The starting design is a 115-residue nanobody modelled against a DUF427 domain-containing protein. All structures and binding effects described here are computed predictions, not measurements.

Target sequence: MKAIWNNQIVAESANTIIIENNHYFPPESINPTYFKDSDTTSTCHWKGTANYKTIVVDGVANEDAAWYYANPSALAKGIAGYYAFWKGVKIES

Starting nanobody: QLQLVESGGGLVQAGGSMRLSCAASRNIINYITGWHRQAPGKQRELVAKILYGLTLYADSVKGRFTISRDNTKNTVYLQMNSLKVEDTAVYYCAAESIEVEYEYWGQGTQVTVSS

Predicted complex (target, then binder):
């Protein structure tokens, strides 16, 4: 699986986990040069608090386009630190 | 209106194995499903739960018990190996919707482990 923003691969893995129709990419599969910290959070009642990252590729920003659970619930420990994408980030194999 | 029906309980010798089943009356794919138990004089405790292939076990059963789910049969299983007398309890199937905070419970099945 590949996550693509502005014609660049920002994450690539054969080992994504599909949860609620989202591909969760291992933390080692991202290109960290494209990711900028964000103060945005959200809460999932069964996974816990999500943190967000902004994706920037060649100066084109997609604010909060990635989320991850740094400290998920006990049930969701298997996706701790995994990245999922939205807001027009293309997911393809 | 989700109904849960447990089966497979009974008497077993220590060191033995037993498999519990929980049949759900409808699709459970978006439910956190699992097993709790209540021993005499104790509070009900989580044994195991599963959602989307993610599992969580109580420390007391790790390595001995395995939860699994067959979504095509709407059935949750608990394989119990290396049973101990301390595993004697009423075992309850439970399901919690990930969309609303509501839990459904089965009637329970007795598991008795004899030495």
């Amino acid at each position: 699986m590949k996550a693509i923003w502005n014609n660049q691969i920002v994450a690539e893995s054969a080992n994504t986990i599909i949860i609620e129709n989202n591909h969760y990419f291992p933390p080692e599969s991202i290109n960290p040069t494209y990711f900028k910290d964000s103060d945005t959070t959200s809460t999932c009642h069964w996974k816990g608090t999500a943190n967000y990252k902004t994706i920037v590729v060649d100066g084109v920003a997609n604010e909060d386009a990635a989320w991850y659970y740094a400290n998920p619930s006990a049930l969701a420990k298997g996706i701790a630190g995994y990245y999922a994408f939205w807001k027009g980030v293309k997911i393809e194999s | 209106q989700l109904q849960l029906v447990e089966s497979g309980g009974g008497l077993v010798q220590a060191g033995g194995s037993m498999r519990l089943s929980c049949a759900a009356s409808r699709n459970i794919i978006n439910y956190i499903t699992g097993w709790h138990r209540q021993a005499p004089g104790k509070q009900r405790e989580l044994v195991a739960k599963i959602l989307y292939g993610l599992t969580l076990y109580a420390d007391s059963v790790k390595g001995r018990f395995t939860i699994s789910r067959d979504n095509t049969k709407n059935t949750v299983y608990l394989q119990m190996n290396s049973l101990k007398v301390e595993d004697t309890a009423v075992y309850y199937c439970a399901a919690e919707s990930i969309e609303v905070e509501y839990e459904y419970w089965g009637q329970g099945t007795q598991v008795t482990v004899s030495s």

Numbering is sequential along each chain and follows no antibody scheme. From the binder's CDR2, L51, Y52 and L54 gather around target W46, with Y52 and L54 also reaching target I19 and L56 resting on target A74. Binder L51 and I32 (CDR1) share target L75. In CDR3, I98 lies against target E20 and W46 and makes a backbone hydrogen bond to H45. All replacements are in the binder, and each variant is compared with the working design, the best so far.

## Variant 1: G53V, S97D, E99S

With G53V, S97D and E99S in place, the binder is predicted to outperform the starting design. V53 gains a slight contact with target I17, D97 loses the serine's marginal contact with target H45, and S99 grazes H45 as the glutamate did. Binder L51 and Y52 lose target L75 and W46, respectively. These contacts neither explain the gain nor single out a replacement. All three are carried forward.

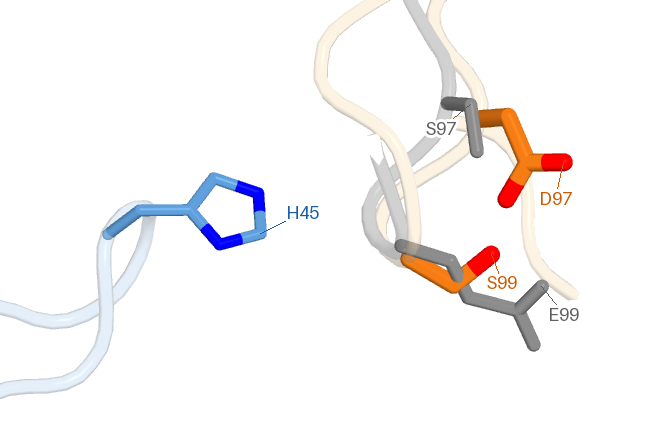
E99S and S97D near target H45, with old side chains gray, new ones orange and target residues blue. Dashes in these pictures mark polar contacts in a single prediction; the text counts only contacts that most of the models share.

## Variant 2: Y52V, L54Y, I98A

The predicted binding verdict on Y52V, L54Y and I98A is much worse. The variant cannot be placed reliably on the target. Shortening Y52 and I98 probably strips packing from target I19, E20 and W46, while tyrosine may crowd the site of L54, but these effects cannot be separated.

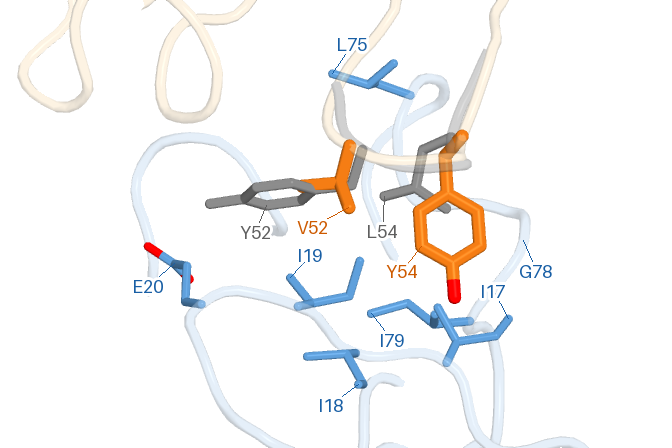
L54Y and Y52V laid onto the earlier pose, near target I19, E20 and L75.

## Variant 3: L54G, S99F, V100E

Relative to the working design, L54G, S99F and V100E greatly weaken the modelled association. No dependable pose emerges. S99 and V100 have little or no target contact, whereas L54 meets target I19, W46, L75 and A76, so losing its side chain is the likeliest cause.

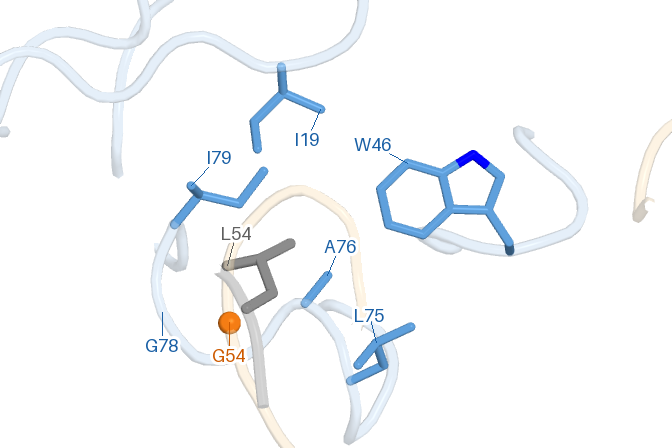
L54G laid onto the earlier pose, among target I19, W46, L75 and A76.

## Variant 4: L51F, L54F, L56I

The variant carrying L51F, L54F and L56I is expected to engage the target far less strongly than the working design does. Its placement is uncertain. The three leucines cover a hydrophobic surface including target W46, A74 and L75. Their substitutes are also hydrophobic, which suggests that shape matters here.

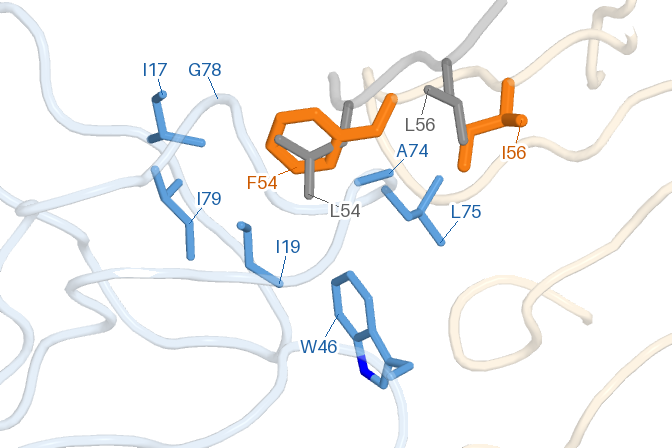
L54F and L56I near target I19, W46, A74 and L75.

## Variant 5: L51V

With L51V in place, the binder far outperforms the working design in predicted binding. Leucine contacts only target W46, while valine reaches both W46 and L75, and binder Y52 regains W46. The shorter side chain may let CDR2 settle more snugly. L51V joins the working design.

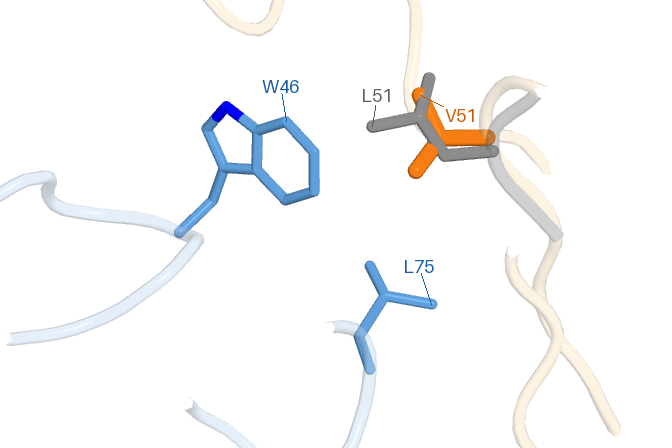
L51V beside target W46 and L75.

## Variant 6: I29V, E101M, E103L

For I29V, E101M and E103L, the computed verdict is roughly steady binding. Positions 29 and 103 have no lasting target contact before or after, and methionine lies against target H45 as the glutamate does. Binder K62 comes near the similarly charged target K77, without an evident net cost. The replacements are not kept.

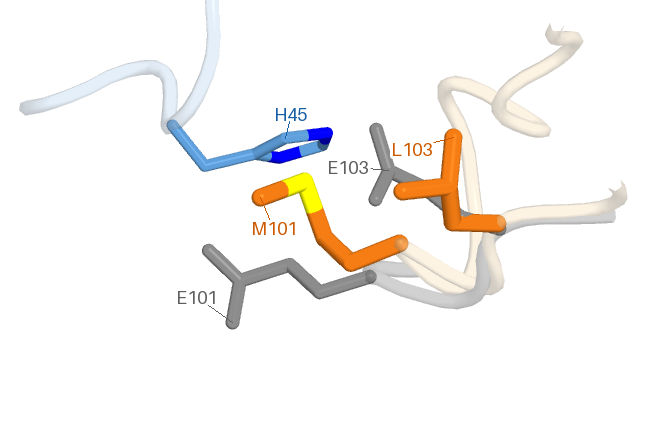
E101M and E103L with target H45.

## Variant 7: L54K, L56V, E96S

Compared with the working design, L54K, L56V and E96S sharply weaken the predicted association. The new contacts cannot be assigned with confidence. Lysine would bring a charge into the nonpolar site of L54, and valine may fall short of target A74 and L75. Either seems more consequential than changing E96, which only brushes target H45.

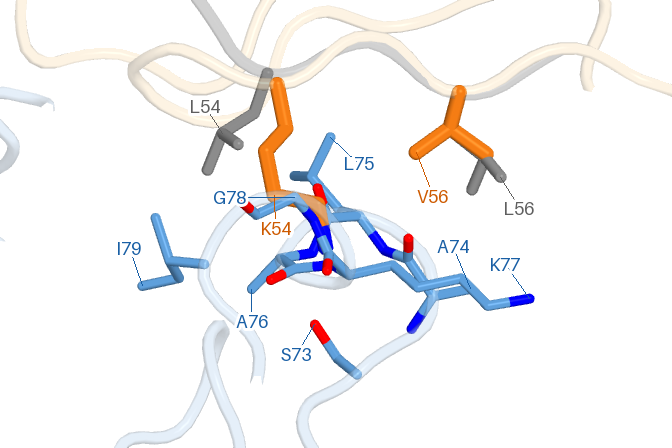
L54K and L56V laid onto the earlier pose, along target S73 to I79.

## Variant 8: L54G, S99F, E101P

The L54G, S99F and E101P variant is predicted to bind far less strongly than the working design. Glycine reduces the leucine's broad packing to a faint contact with target L75, and binder L56 loses target A74 and L75. P101 gives up target H45, while F99 merely skims target E20. L54 may help seat its neighbours, though the CDR3 changes could contribute.

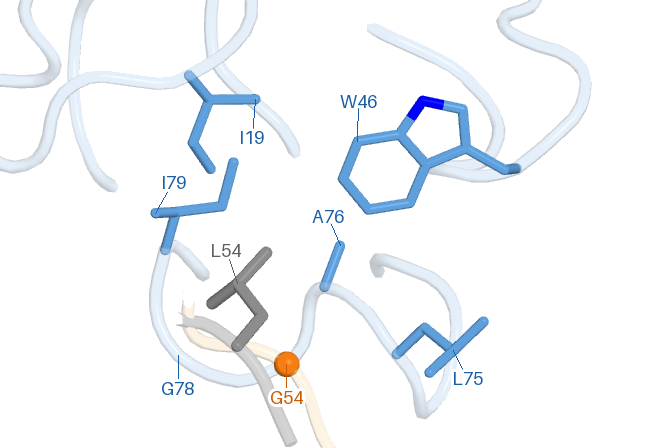
L54G among target I19, W46, L75, A76 and G78.

## Variant 9: D97L

With D97L, the binder is predicted to underperform the working design. Aspartate makes only a glancing contact with target H45, and leucine makes no stable one. So small a difference does not readily explain the decline.

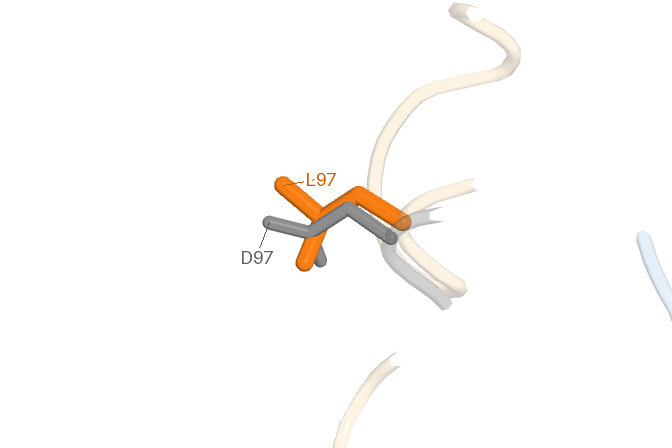
D97L, with no target residue close enough to be drawn.

## Variant 10: K49I

The verdict on K49I is much poorer predicted binding. K49 rests against target L75, presumably through the hydrocarbon part of its long side chain. The shorter, branched isoleucine may be unable to do the same, although the variant gives no reliable pose to confirm this.

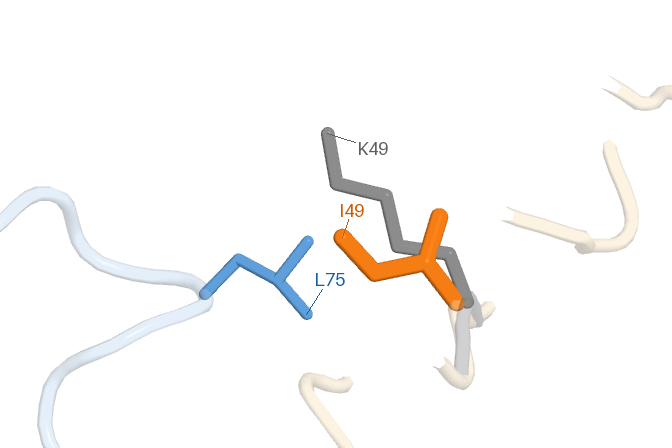
K49I laid onto the earlier pose, beside target L75.

## Variant 11: E101M

Relative to the working design, E101M alone leaves the computed association essentially unaltered. Both side chains lie against target H45, as in variant 6, suggesting that this contact does not need a negative charge. The working design keeps E101.

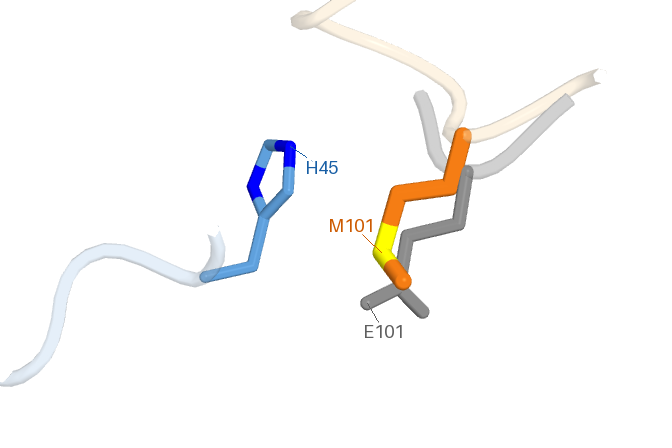
E101M beside target H45.

## Variant 12: I32L

The I32L variant is modelled as engaging the target less strongly than the working design does. Isoleucine spans target W46 and L75, but leucine keeps only W46, and binder K49 and L54 also lose L75. Moving the side chain's branch point appears to loosen the packing around that target leucine.

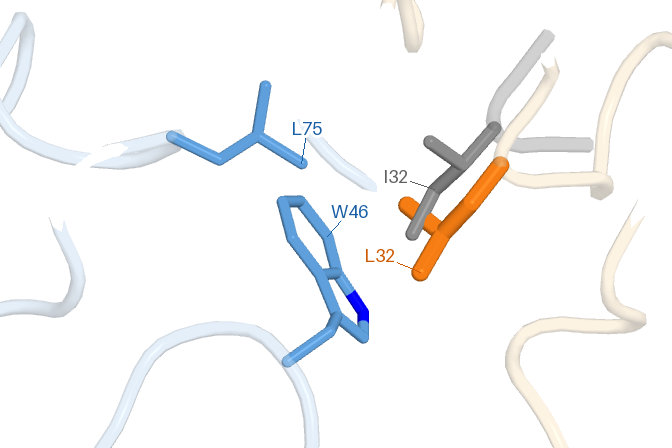
I32L beside target W46 and L75.

## Variant 13: L56G

With L56G in place, predicted binding falls far below that of the working design. Leucine covers target A74 and L75, whereas glycine retains just a trace of contact with L75. Lost hydrophobic packing is the simplest explanation.

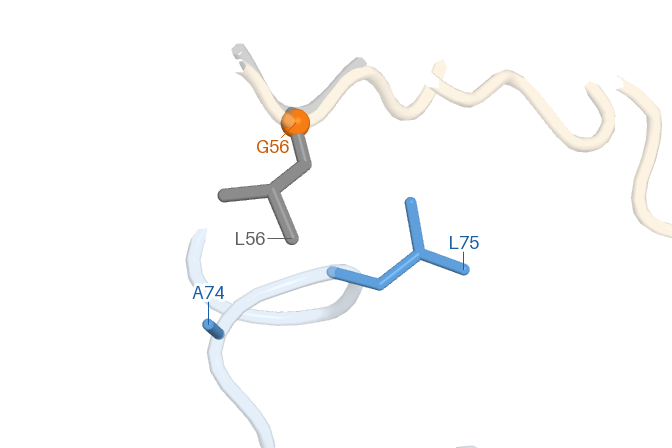
L56G beside target A74 and L75.

## Variant 14: L54V

For L54V, the computed binding verdict is far worse. Leucine reaches target I19, W46, L75, A76 and G78, while the valine variant has no trustworthy pose. Valine is probably too short to span this site, although the same exchange is favored at position 51.

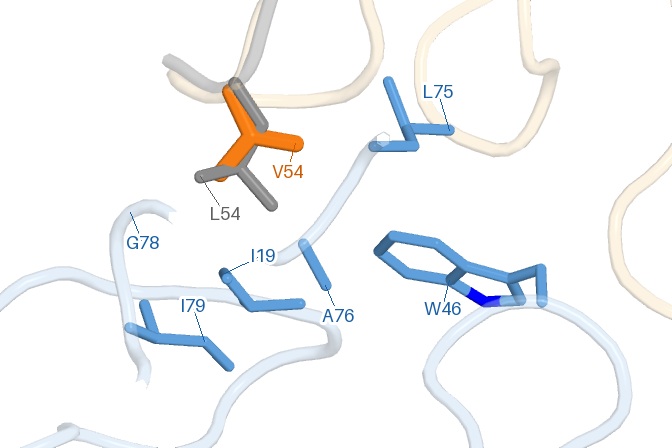
L54V among target I19, W46, L75, A76 and G78.

## Variant 15: L54F

Against the working design, L54F greatly weakens the predicted association. Phenylalanine keeps all of the leucine's partners and adds target I79, but binder L56 loses target L75. The larger ring may wedge its neighbour away, so an added contact need not mean a better fit.

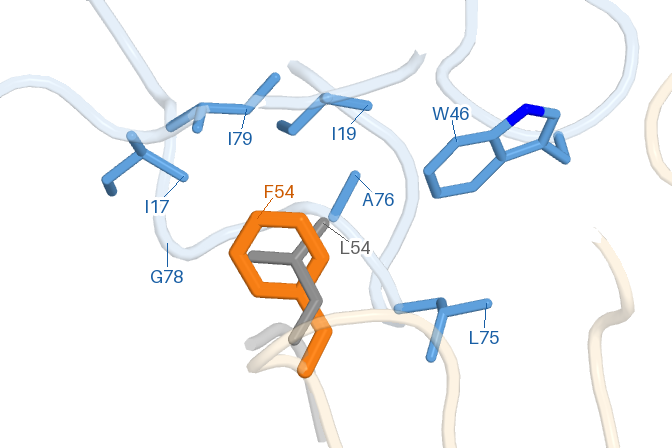
L54F among target I19, W46, L75 and I79.

## Variant 16: S99P

The S99P variant is expected to bind less strongly than the working design. The serine's light contact with target H45 disappears, binder I98 loses target E20, and binder Y52 loses target W46. Proline restricts the backbone and may shift CDR3 enough to disturb these larger contacts.

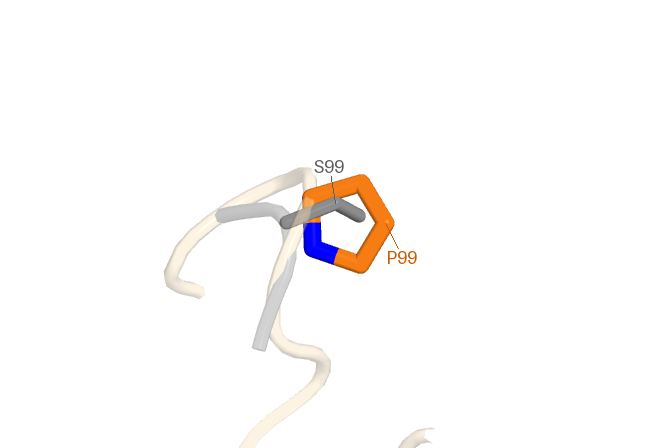
S99P, with no target residue near enough to be shown.

## Variant 17: T55Y

With T55Y, the binder is predicted to underperform the working design by a wide margin. Threonine scarcely meets target L75, and the variant's placement is unresolved, so the contacts offer little explanation. A bulky ring between L54 and L56 might disrupt their arrangement.

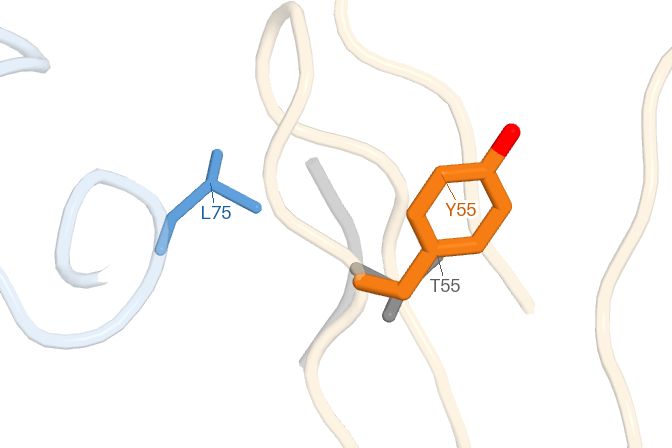
T55Y laid onto the earlier pose, near target L75.

## Variant 18: L56I

The verdict on L56I is poorer predicted binding. Isoleucine preserves the leucine's contacts with target A74 and L75, which may explain why it costs less than glycine. However, binder K49 loses L75, suggesting that the altered branching disturbs the shared packing.

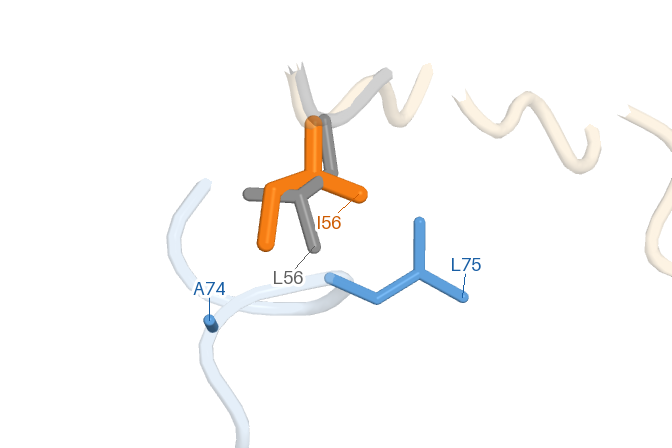
L56I beside target A74 and L75.

## The final design and what the target favors

The best design is variant 5, which carries L51V, G53V, S97D and E99S. It is predicted to bind far better than the start, and its interface is modelled with confidence.

Final sequence: QLQLVESGGGLVQAGGSMRLSCAASRNIINYITGWHRQAPGKQRELVAKIVYVLTLYADSVKGRFTISRDNTKNTVYLQMNSLKVEDTAVYYCAAEDISVEYEYWGQGTQVTVSS

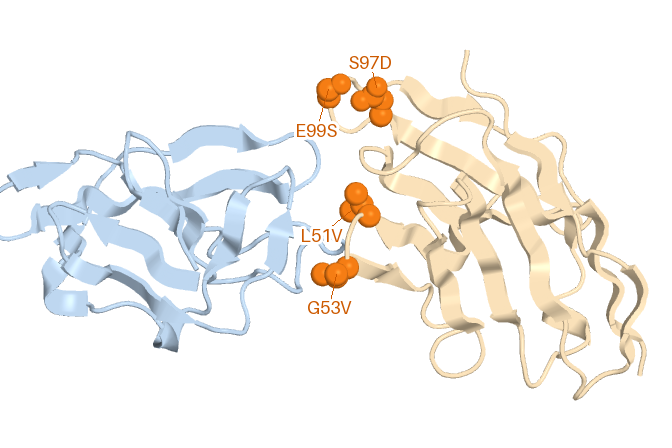
The final complex, with the target pale blue, the binder pale orange and side chains that differ from the start as orange spheres.

The predictions favor closely fitted hydrophobic side chains around target W46 and L75. In the binder, that means isoleucine at 32, valine rather than leucine at 51, and leucines at 54 and 56, supported by the long side chain of K49. Y52 and I98 cover target E20 and W46, with Y52 hydrogen bonding to the backbone of E20 and I98 making a backbone hydrogen bond to target H45, though neither is tested alone. Position 101 accepts glutamate or methionine against H45.

The changes to avoid are shrinking or enlarging L54, removing the side chain of L56, and exchanging leucine and isoleucine at 32 or 56. Isoleucine at 49, tyrosine at 55, leucine at 97 and proline at 99 also lower predicted binding. On this surface, the predictions favor side-chain shape over added bulk or hydrophobicity.